# Side-chain replacements in a minibinder against HapK

The site on the REDY-like protein HapK, from Alphaproteobacteria, mixes nonpolar, polar and charged groups across helices and loops. A binder must fit this uneven surface closely enough to displace water, while leaving polar groups either solvated or paired. The candidates below are variants of a 63-residue minibinder. All structures and outcomes come from computation, and none is measured experimentally.

Target sequence: MFNLKPDCSVKEYEAWAKSKDIPTVNGLGSVDQFEVYRSAGLIGSDQAPPYKYIEIIDVNDMEGFGGEVSTEAMQAIAAEFQAMTSDLFFILTEKLG

Starting binder sequence: SNSAIMTYTISKAVLRAVKKIVKGAIKNGVDVTMKVTRDGEKYIVEFESKDKIFLRALDYLLY

Here is the predicted structure of the unmutated complex.
Amino acid sequence: MFNLKPDCSVKEYEAWAKSKDIPTVNGLGSVDQFEVYRSAGLIGSDQAPPYKYIEIIDVNDMEGFGGEVSTEAMQAIAAEFQAMTSDLFFILTEKLG
Amino acid sequence: SNSAIMTYTISKAVLRAVKKIVKGAIKNGVDVTMKVTRDGEKYIVEFESKDKIFLRALDYLLY
Repeated sequence: MFNLKPDCSVKEYEAWAKSKDIPTVNGLGSVDQFEVYRSAGLIGSDQAPPYKYIEIIDVNDMEGFGGEVSTEAMQAIAAEFQAMTSDLFFILTEKLG
Repeated sequence: SNSAIMTYTISKAVLRAVKKIVKGAIKNGVDVTMKVTRDGEKYIVEFESKDKIFLRALDYLLY
């Protein structure tokens, strides 16, 4: 979950995400699915959502993921993401079911 | 060599995930050491590495 930094445009982030982040992370052997969602608003309120974007990374092999993200190429992508985003939280989850 | 040391306080669940991530990174050639000390319900984890790109990734995940 995250917002964009004030100096980063929605167009800039979404173009980068569609062309680079989403294809690259979905190509990892340890990742079953990577999805990025833009918030459309709160249901039942006209207040802005607390986060502009929500990502879901479905990791099938956490050890394999650790190896794949340790490459220089993946770290460069992570650095670009960090440069554009604010209020970033990584939440470890377990799927129910 | 220019090693850096980073320290975090994390839950048991996060520790289990991070151990797996670090094991995969070591297999991929990252030179990192990890020391774990239990502090009540939390765990104090210290990372030492010369791989500053990897340490930045850990800081991103654990901060």

Each replacement is made in the binder, on the best design so far, and is judged against that design.

## 1. Ala57Phe

Ala57 lies in the binder's second helix, and its contacts are unknown because the starting design has no reliable placement on the target. With phenylalanine here, predicted binding is improved. The binder takes up a defined position with Phe57 against target Val69, suggesting that the ring supplies a hydrophobic anchor that a methyl group cannot. Phe57 is carried forward.

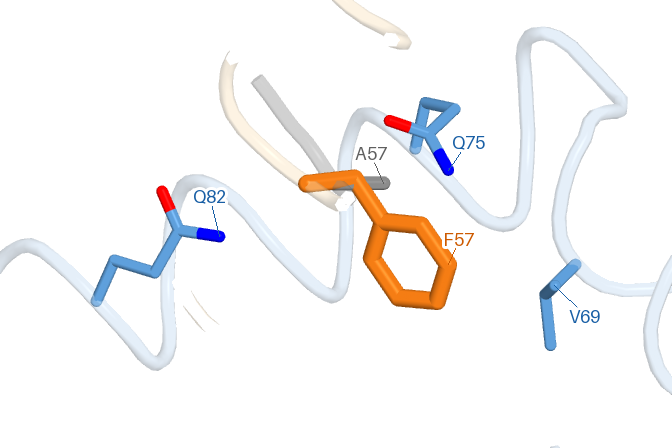
Ala57Phe beside target Val69, Gln75 and Gln82, with the old side chain in gray, the new one in orange and target residues in blue. Each close-up shows one of several predicted models, with close polar atoms joined by dashes; the text goes by what most predictions agree on, which may be fewer bonds.

## 2. Leu61Val

Leu61, a turn further along the second helix, rests against target Phe90. The valine candidate scores below the best design so far. Val61 only grazes Phe90, probably because it is too short to cover the ring, and leucine stays.

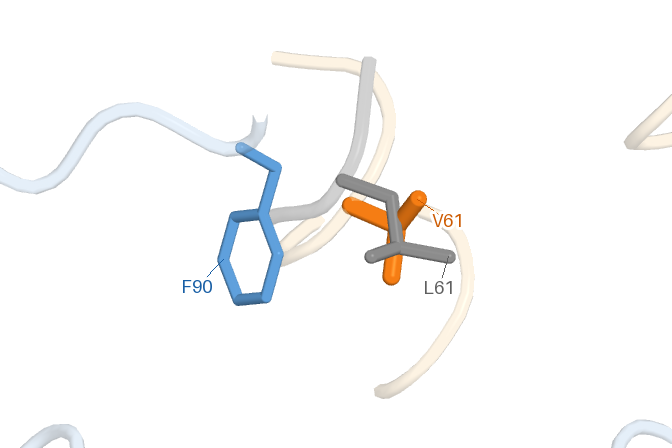
Leu61Val beside target Phe90.

## 3. Ala25Pro

Ala25, in the first helix, makes light contact with target Gly66, Gly67 and Ser70. Proline is predicted to be severely damaging and is not kept. The binder loses its defined position, plausibly because proline lacks a backbone amide hydrogen and distorts the helix where it meets the target.

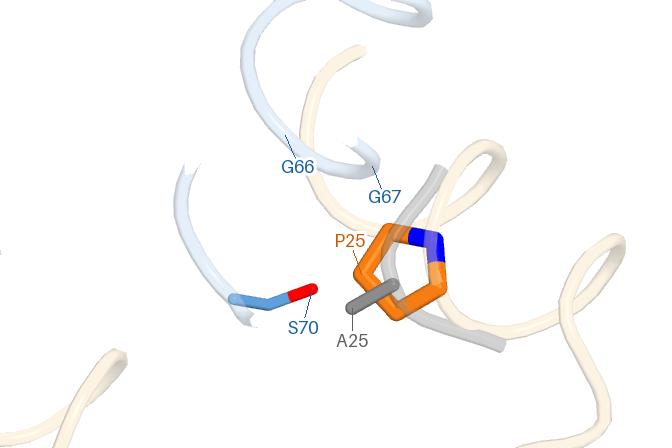
Ala25Pro with target Gly66, Gly67 and Ser70.

## 4. Leu61Phe

An aromatic ring replaces the leucine that contacts target Phe90. Predicted affinity decreases, so Leu61 remains. Phe61 still meets Phe90, but the salt bridge between binder Lys23 and target Glu63 is lost, which may mean that the bulkier residue shifts the binder.

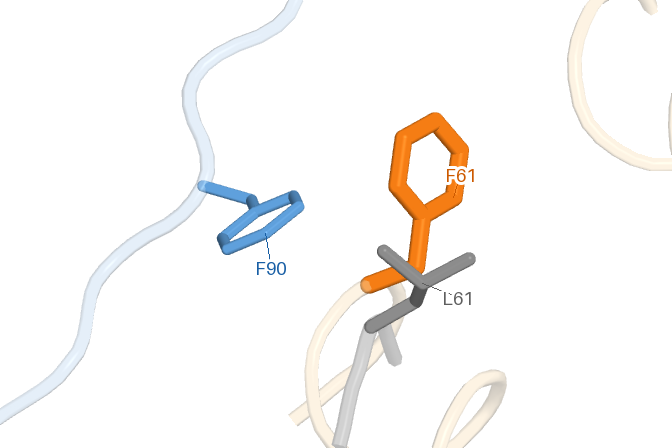
Leu61Phe next to target Phe90.

## 5. Tyr60Met

Tyr60, in the second helix, lies against target Gln82 and Leu88. Methionine is computed to be favorable and is carried forward. Met60 keeps both contacts and adds target Phe90, while binder Phe57 gains contact with target Ala78. The flexible, nonpolar chain probably adapts to this surface better than a rigid phenol, letting the helix settle.

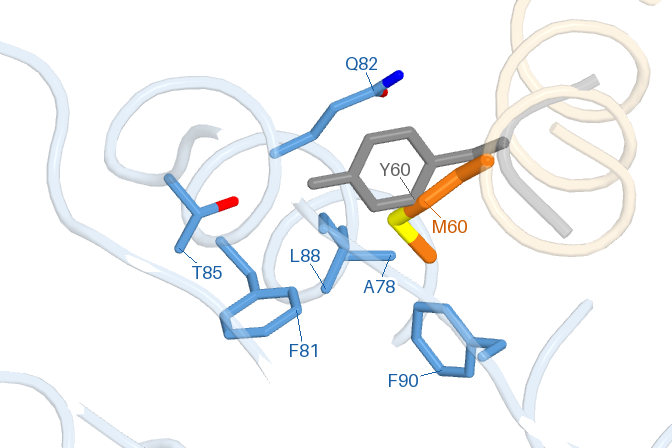
Tyr60Met among target residues including Ala78, Gln82, Leu88 and Phe90.

## 6. Leu61Lys

Lysine puts a positive charge where Leu61 meets target Phe90. The candidate scores far below the best design so far and is set aside. No reliable binding arrangement emerges, likely reflecting the cost of stripping water from a charged group at a nonpolar contact.

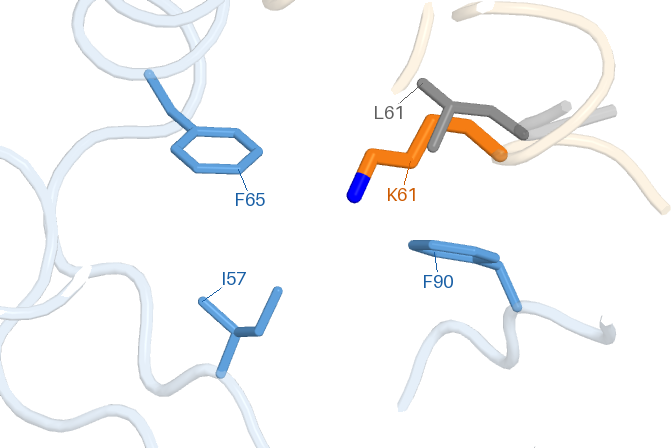
Leu61Lys with target Ile57, Phe65 and Phe90.

## 7. Tyr63Gln

Tyr63, in the loop that ends the binder, only brushes target Leu88. Predicted affinity increases with glutamine, which joins Phe57 and Met60 in the best design so far. Gln63 makes no persistent contact with the target, so the contacts do not explain the gain.

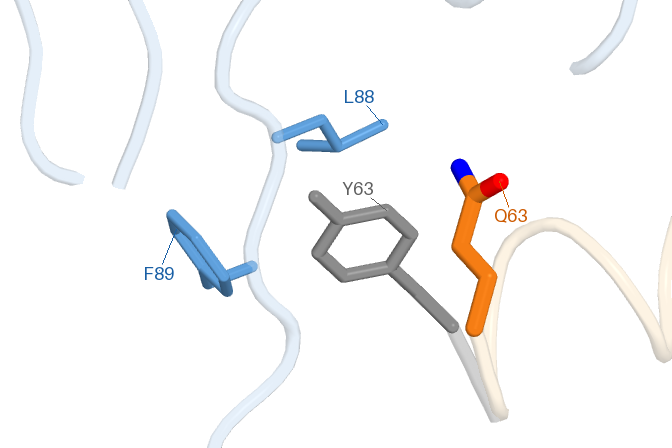
Tyr63Gln near target Leu88 and Phe89.

## 8. Gly24Arg

Gly24, in the first helix, lightly touches target Glu63, Gly66 and Gly67. With arginine, predicted binding is greatly reduced, and glycine stays. The binder can no longer be placed reliably. Although arginine could in principle pair with target Glu63, there appears to be no room for it between the helices.

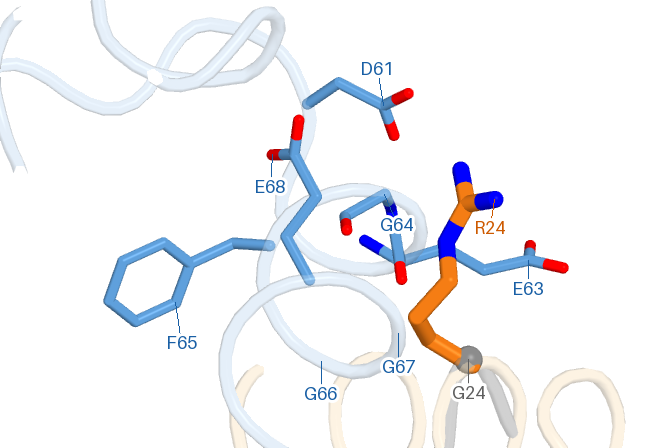
Gly24Arg laid onto the earlier design's pose, with target residues including Glu63, Gly66 and Gly67.

## 9. Ile10Val

Ile10 sits in the first strand and has no lasting contact with the target. Predicted binding is essentially unchanged by valine, and Ile10 is retained. Val10 also stays off the interface, where losing one carbon presumably matters little.

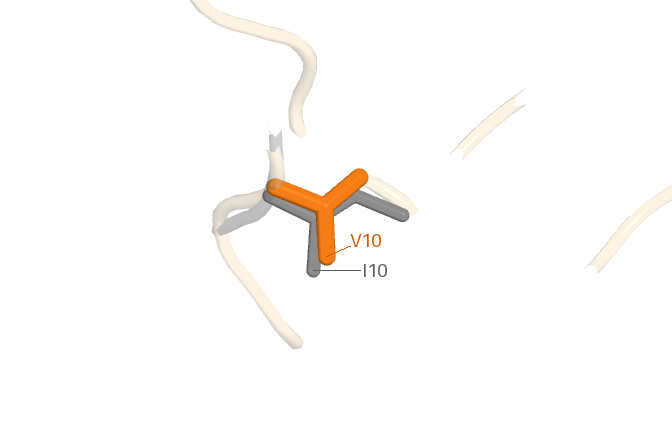
Ile10Val, with no target residue close enough to be drawn.

## 10. Lys23Asp

Lys23, in the first helix, lies against target Glu63 and forms a salt bridge with it. The charge reversal is predicted to be tolerated, with no clear gain, so lysine stays. Asp23 still touches Glu63 without the bridge, and binder Asn28 gains a hydrogen bond to the backbone of target Gly67. Either that bond compensates or the bridge contributes little.

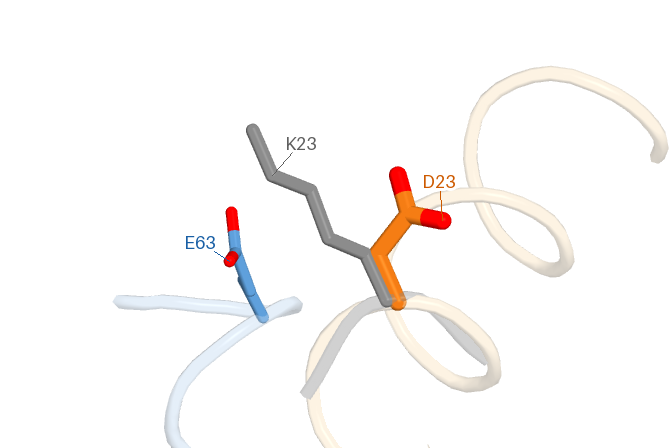
Lys23Asp beside target Glu63.

## 11. Leu61Phe

Phenylalanine again replaces the leucine facing target Phe90, now in a binder carrying Tyr60Met + Tyr63Gln. The replacement is computed to be unfavorable and is dropped. Contact with Phe90 persists, but binder Asn28 trades its hydrogen bond to target Ser70 for simple packing, and binder Phe54 loses its contact with that serine. In both backgrounds, the ring seems to disturb distant parts of the interface.

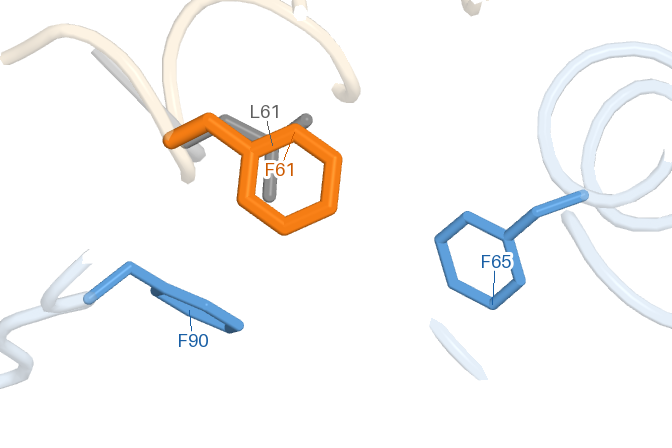
Leu61Phe with target Phe65 and Phe90.

## 12. Asn28Tyr

Asn28, in the first helix, contacts target Gly67 and hydrogen-bonds to target Ser70. The tyrosine candidate scores about level with the best design so far, which keeps asparagine. Tyr28 lies against target Ser70 and Thr71 without the hydrogen bond, and binder Phe54 loses its contact with Ser70. The new packing may roughly offset these losses.

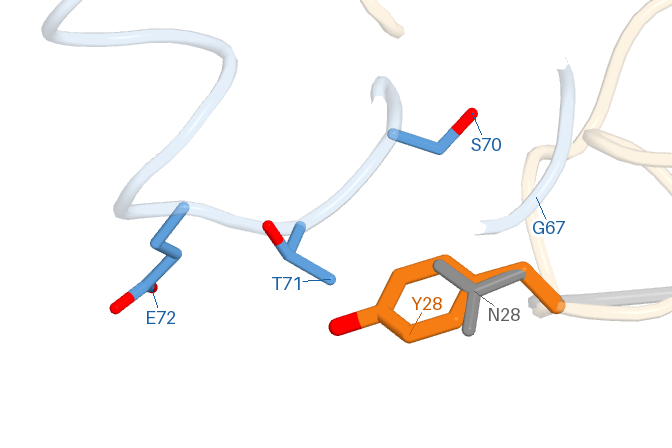
Asn28Tyr with target Gly67, Ser70, Thr71 and Glu72.

## 13. Ala25Asp

Aspartate replaces the alanine that skims target Gly66, Gly67 and Ser70. Predicted affinity decreases sharply, and Ala25 stays. No well-defined complex results, possibly because the carboxylate is crowded and poorly solvated here. Like proline, aspartate also supports a helix less well than alanine does.

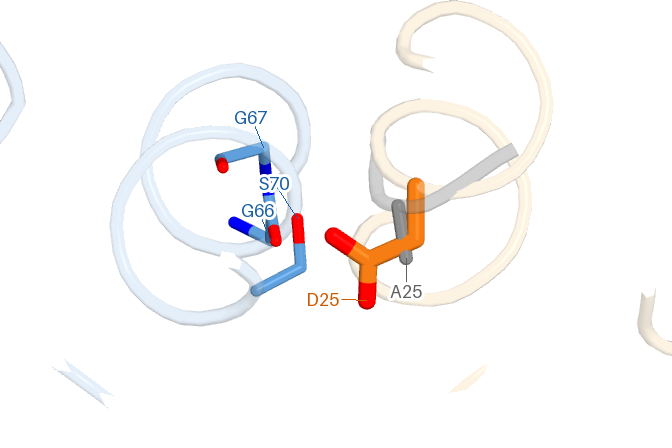
Ala25Asp laid onto the earlier design's pose, with target Gly66, Gly67 and Ser70.

## 14. Leu61Ala

This replacement trims Leu61, which lies on target Phe90, to a methyl side chain. It is predicted to be strongly damaging and is not kept. Ala61 scarcely reaches Phe90, and binder Phe57 loses contact with target Ala78. The larger penalty than with valine, though in a different background, fits a need for nonpolar bulk.

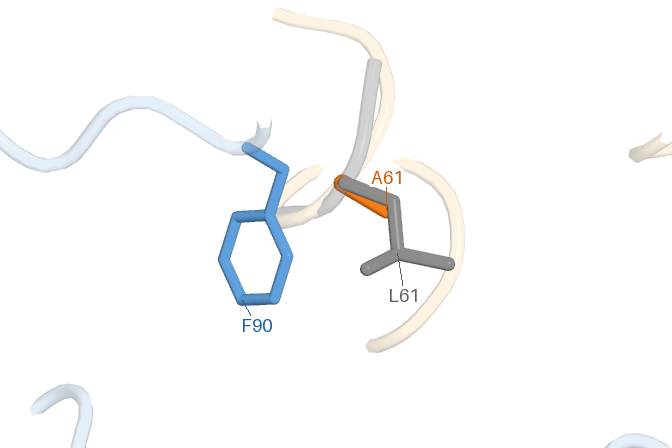
Leu61Ala facing target Phe90.

## 15. Leu61Ile

Leu61 gives way to its isomer, which moves the branch point of the side chain contacting target Phe90. Predicted binding is about the same, and leucine is retained. Ile61 maintains the Phe90 contact, although binder Phe57 loses target Ala78. An aliphatic residue of this size appears sufficient in either shape.

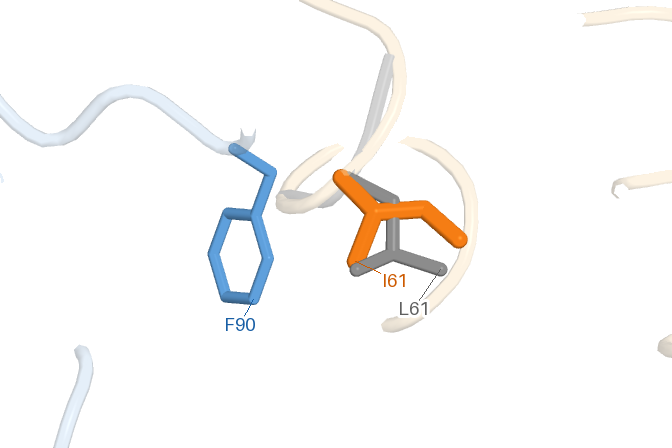
Leu61Ile beside target Phe90.

## 16. Ala17Leu

Ala17, in the first helix, sits against target Leu92. Leucine reduces predicted binding, so alanine stays. Leu17 keeps that contact and also reaches target Met62, so the contacts alone do not account for the decline. The larger side chain may crowd an already close fit.

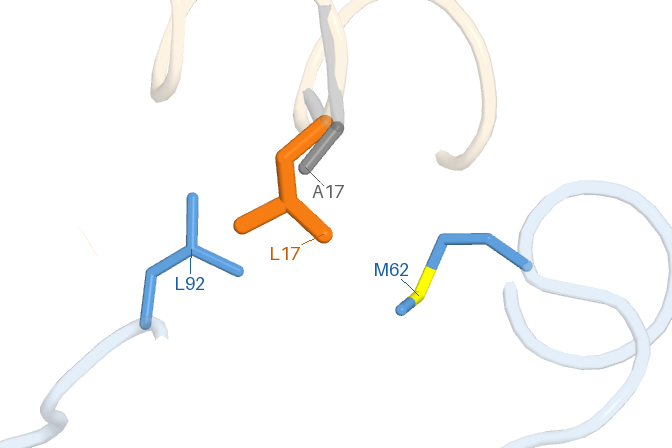
Ala17Leu with target Met62 and Leu92.

## 17. Phe54Ser

Phe54, in the second helix, leans on target Ser70. With serine, the candidate scores below the best design so far and is set aside. Ser54 has no stable target contact, suggesting that the ring covers surface that a small polar residue cannot reach.

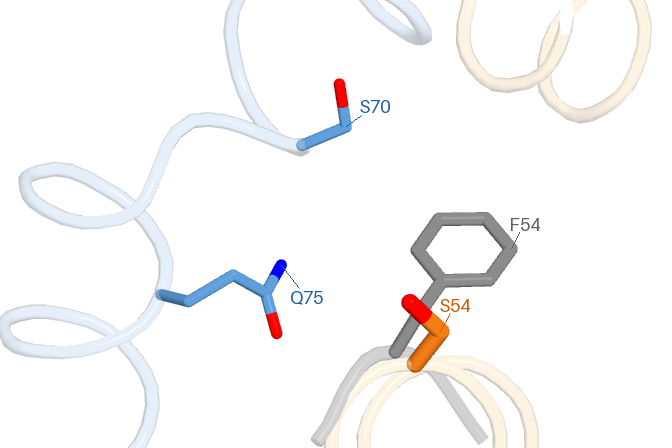
Phe54Ser near target Ser70 and Gln75.

## 18. Gly24Leu

Leucine adds a nonpolar side chain where Gly24 grazes target Glu63, Gly66 and Gly67. The replacement is computed to be highly unfavorable, and glycine remains. As with arginine, the binder has no dependable position, which points to bulk as the likely cause, regardless of charge.

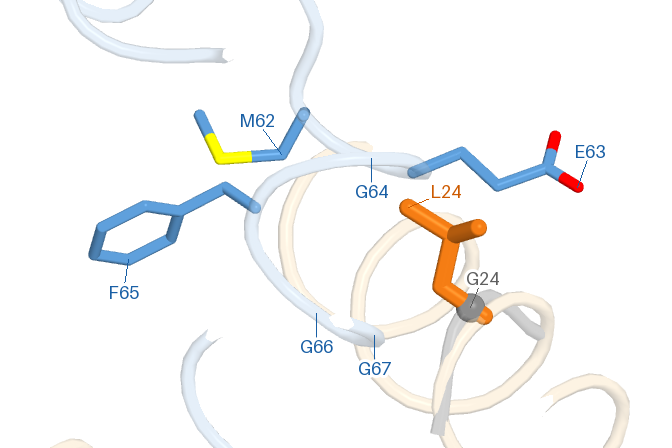
Gly24Leu laid onto the earlier design's pose, with target residues including Met62, Glu63, Gly66 and Gly67.

## The best design

The best design overall is Ala57Phe + Tyr60Met + Tyr63Gln. It scores far above the starting design, and its interface is predicted with confidence.

Final binder sequence: SNSAIMTYTISKAVLRAVKKIVKGAIKNGVDVTMKVTRDGEKYIVEFESKDKIFLRFLDMLLQ

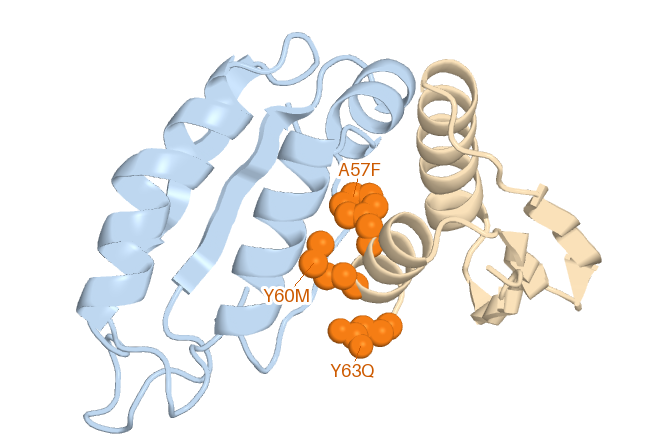
The whole final complex, with the target in pale blue, the binder in pale orange and the side chains that differ from the start as orange spheres.

## What the predictions favor at this site

The predictions favor substantial nonpolar side chains on the binder's second helix. Phe57 covers target Val69, Gln75 and Ala78, while Ile53 and Phe54 meet target Gln75 and Ser70, respectively. Flexible Met60 is preferred to tyrosine against target Gln82, Leu88 and Phe90. Binder position 61 does best with leucine or isoleucine on target Phe90: valine and phenylalanine score lower, and alanine and lysine far lower. At binder position 63, glutamine is favored over tyrosine for reasons that remain unclear.

On the first helix, the predictions favor small residues where the chains approach closely: Gly24 and Ala25 opposite target Gly66 and Gly67, and Ala17 against target Leu92. Binder Lys20, Ile21 and Lys27 add contacts around target Met62, Glu63 and Gly66, including a salt bridge from Lys27 to Glu63, but their importance is untested. Binder positions 23 and 28 appear more forgiving, since each tolerates a replacement that removes its polar interaction.

The changes to avoid most, according to the predictions, are bulk at binder position 24, proline or aspartate at 25, and a charged or very small side chain at 61.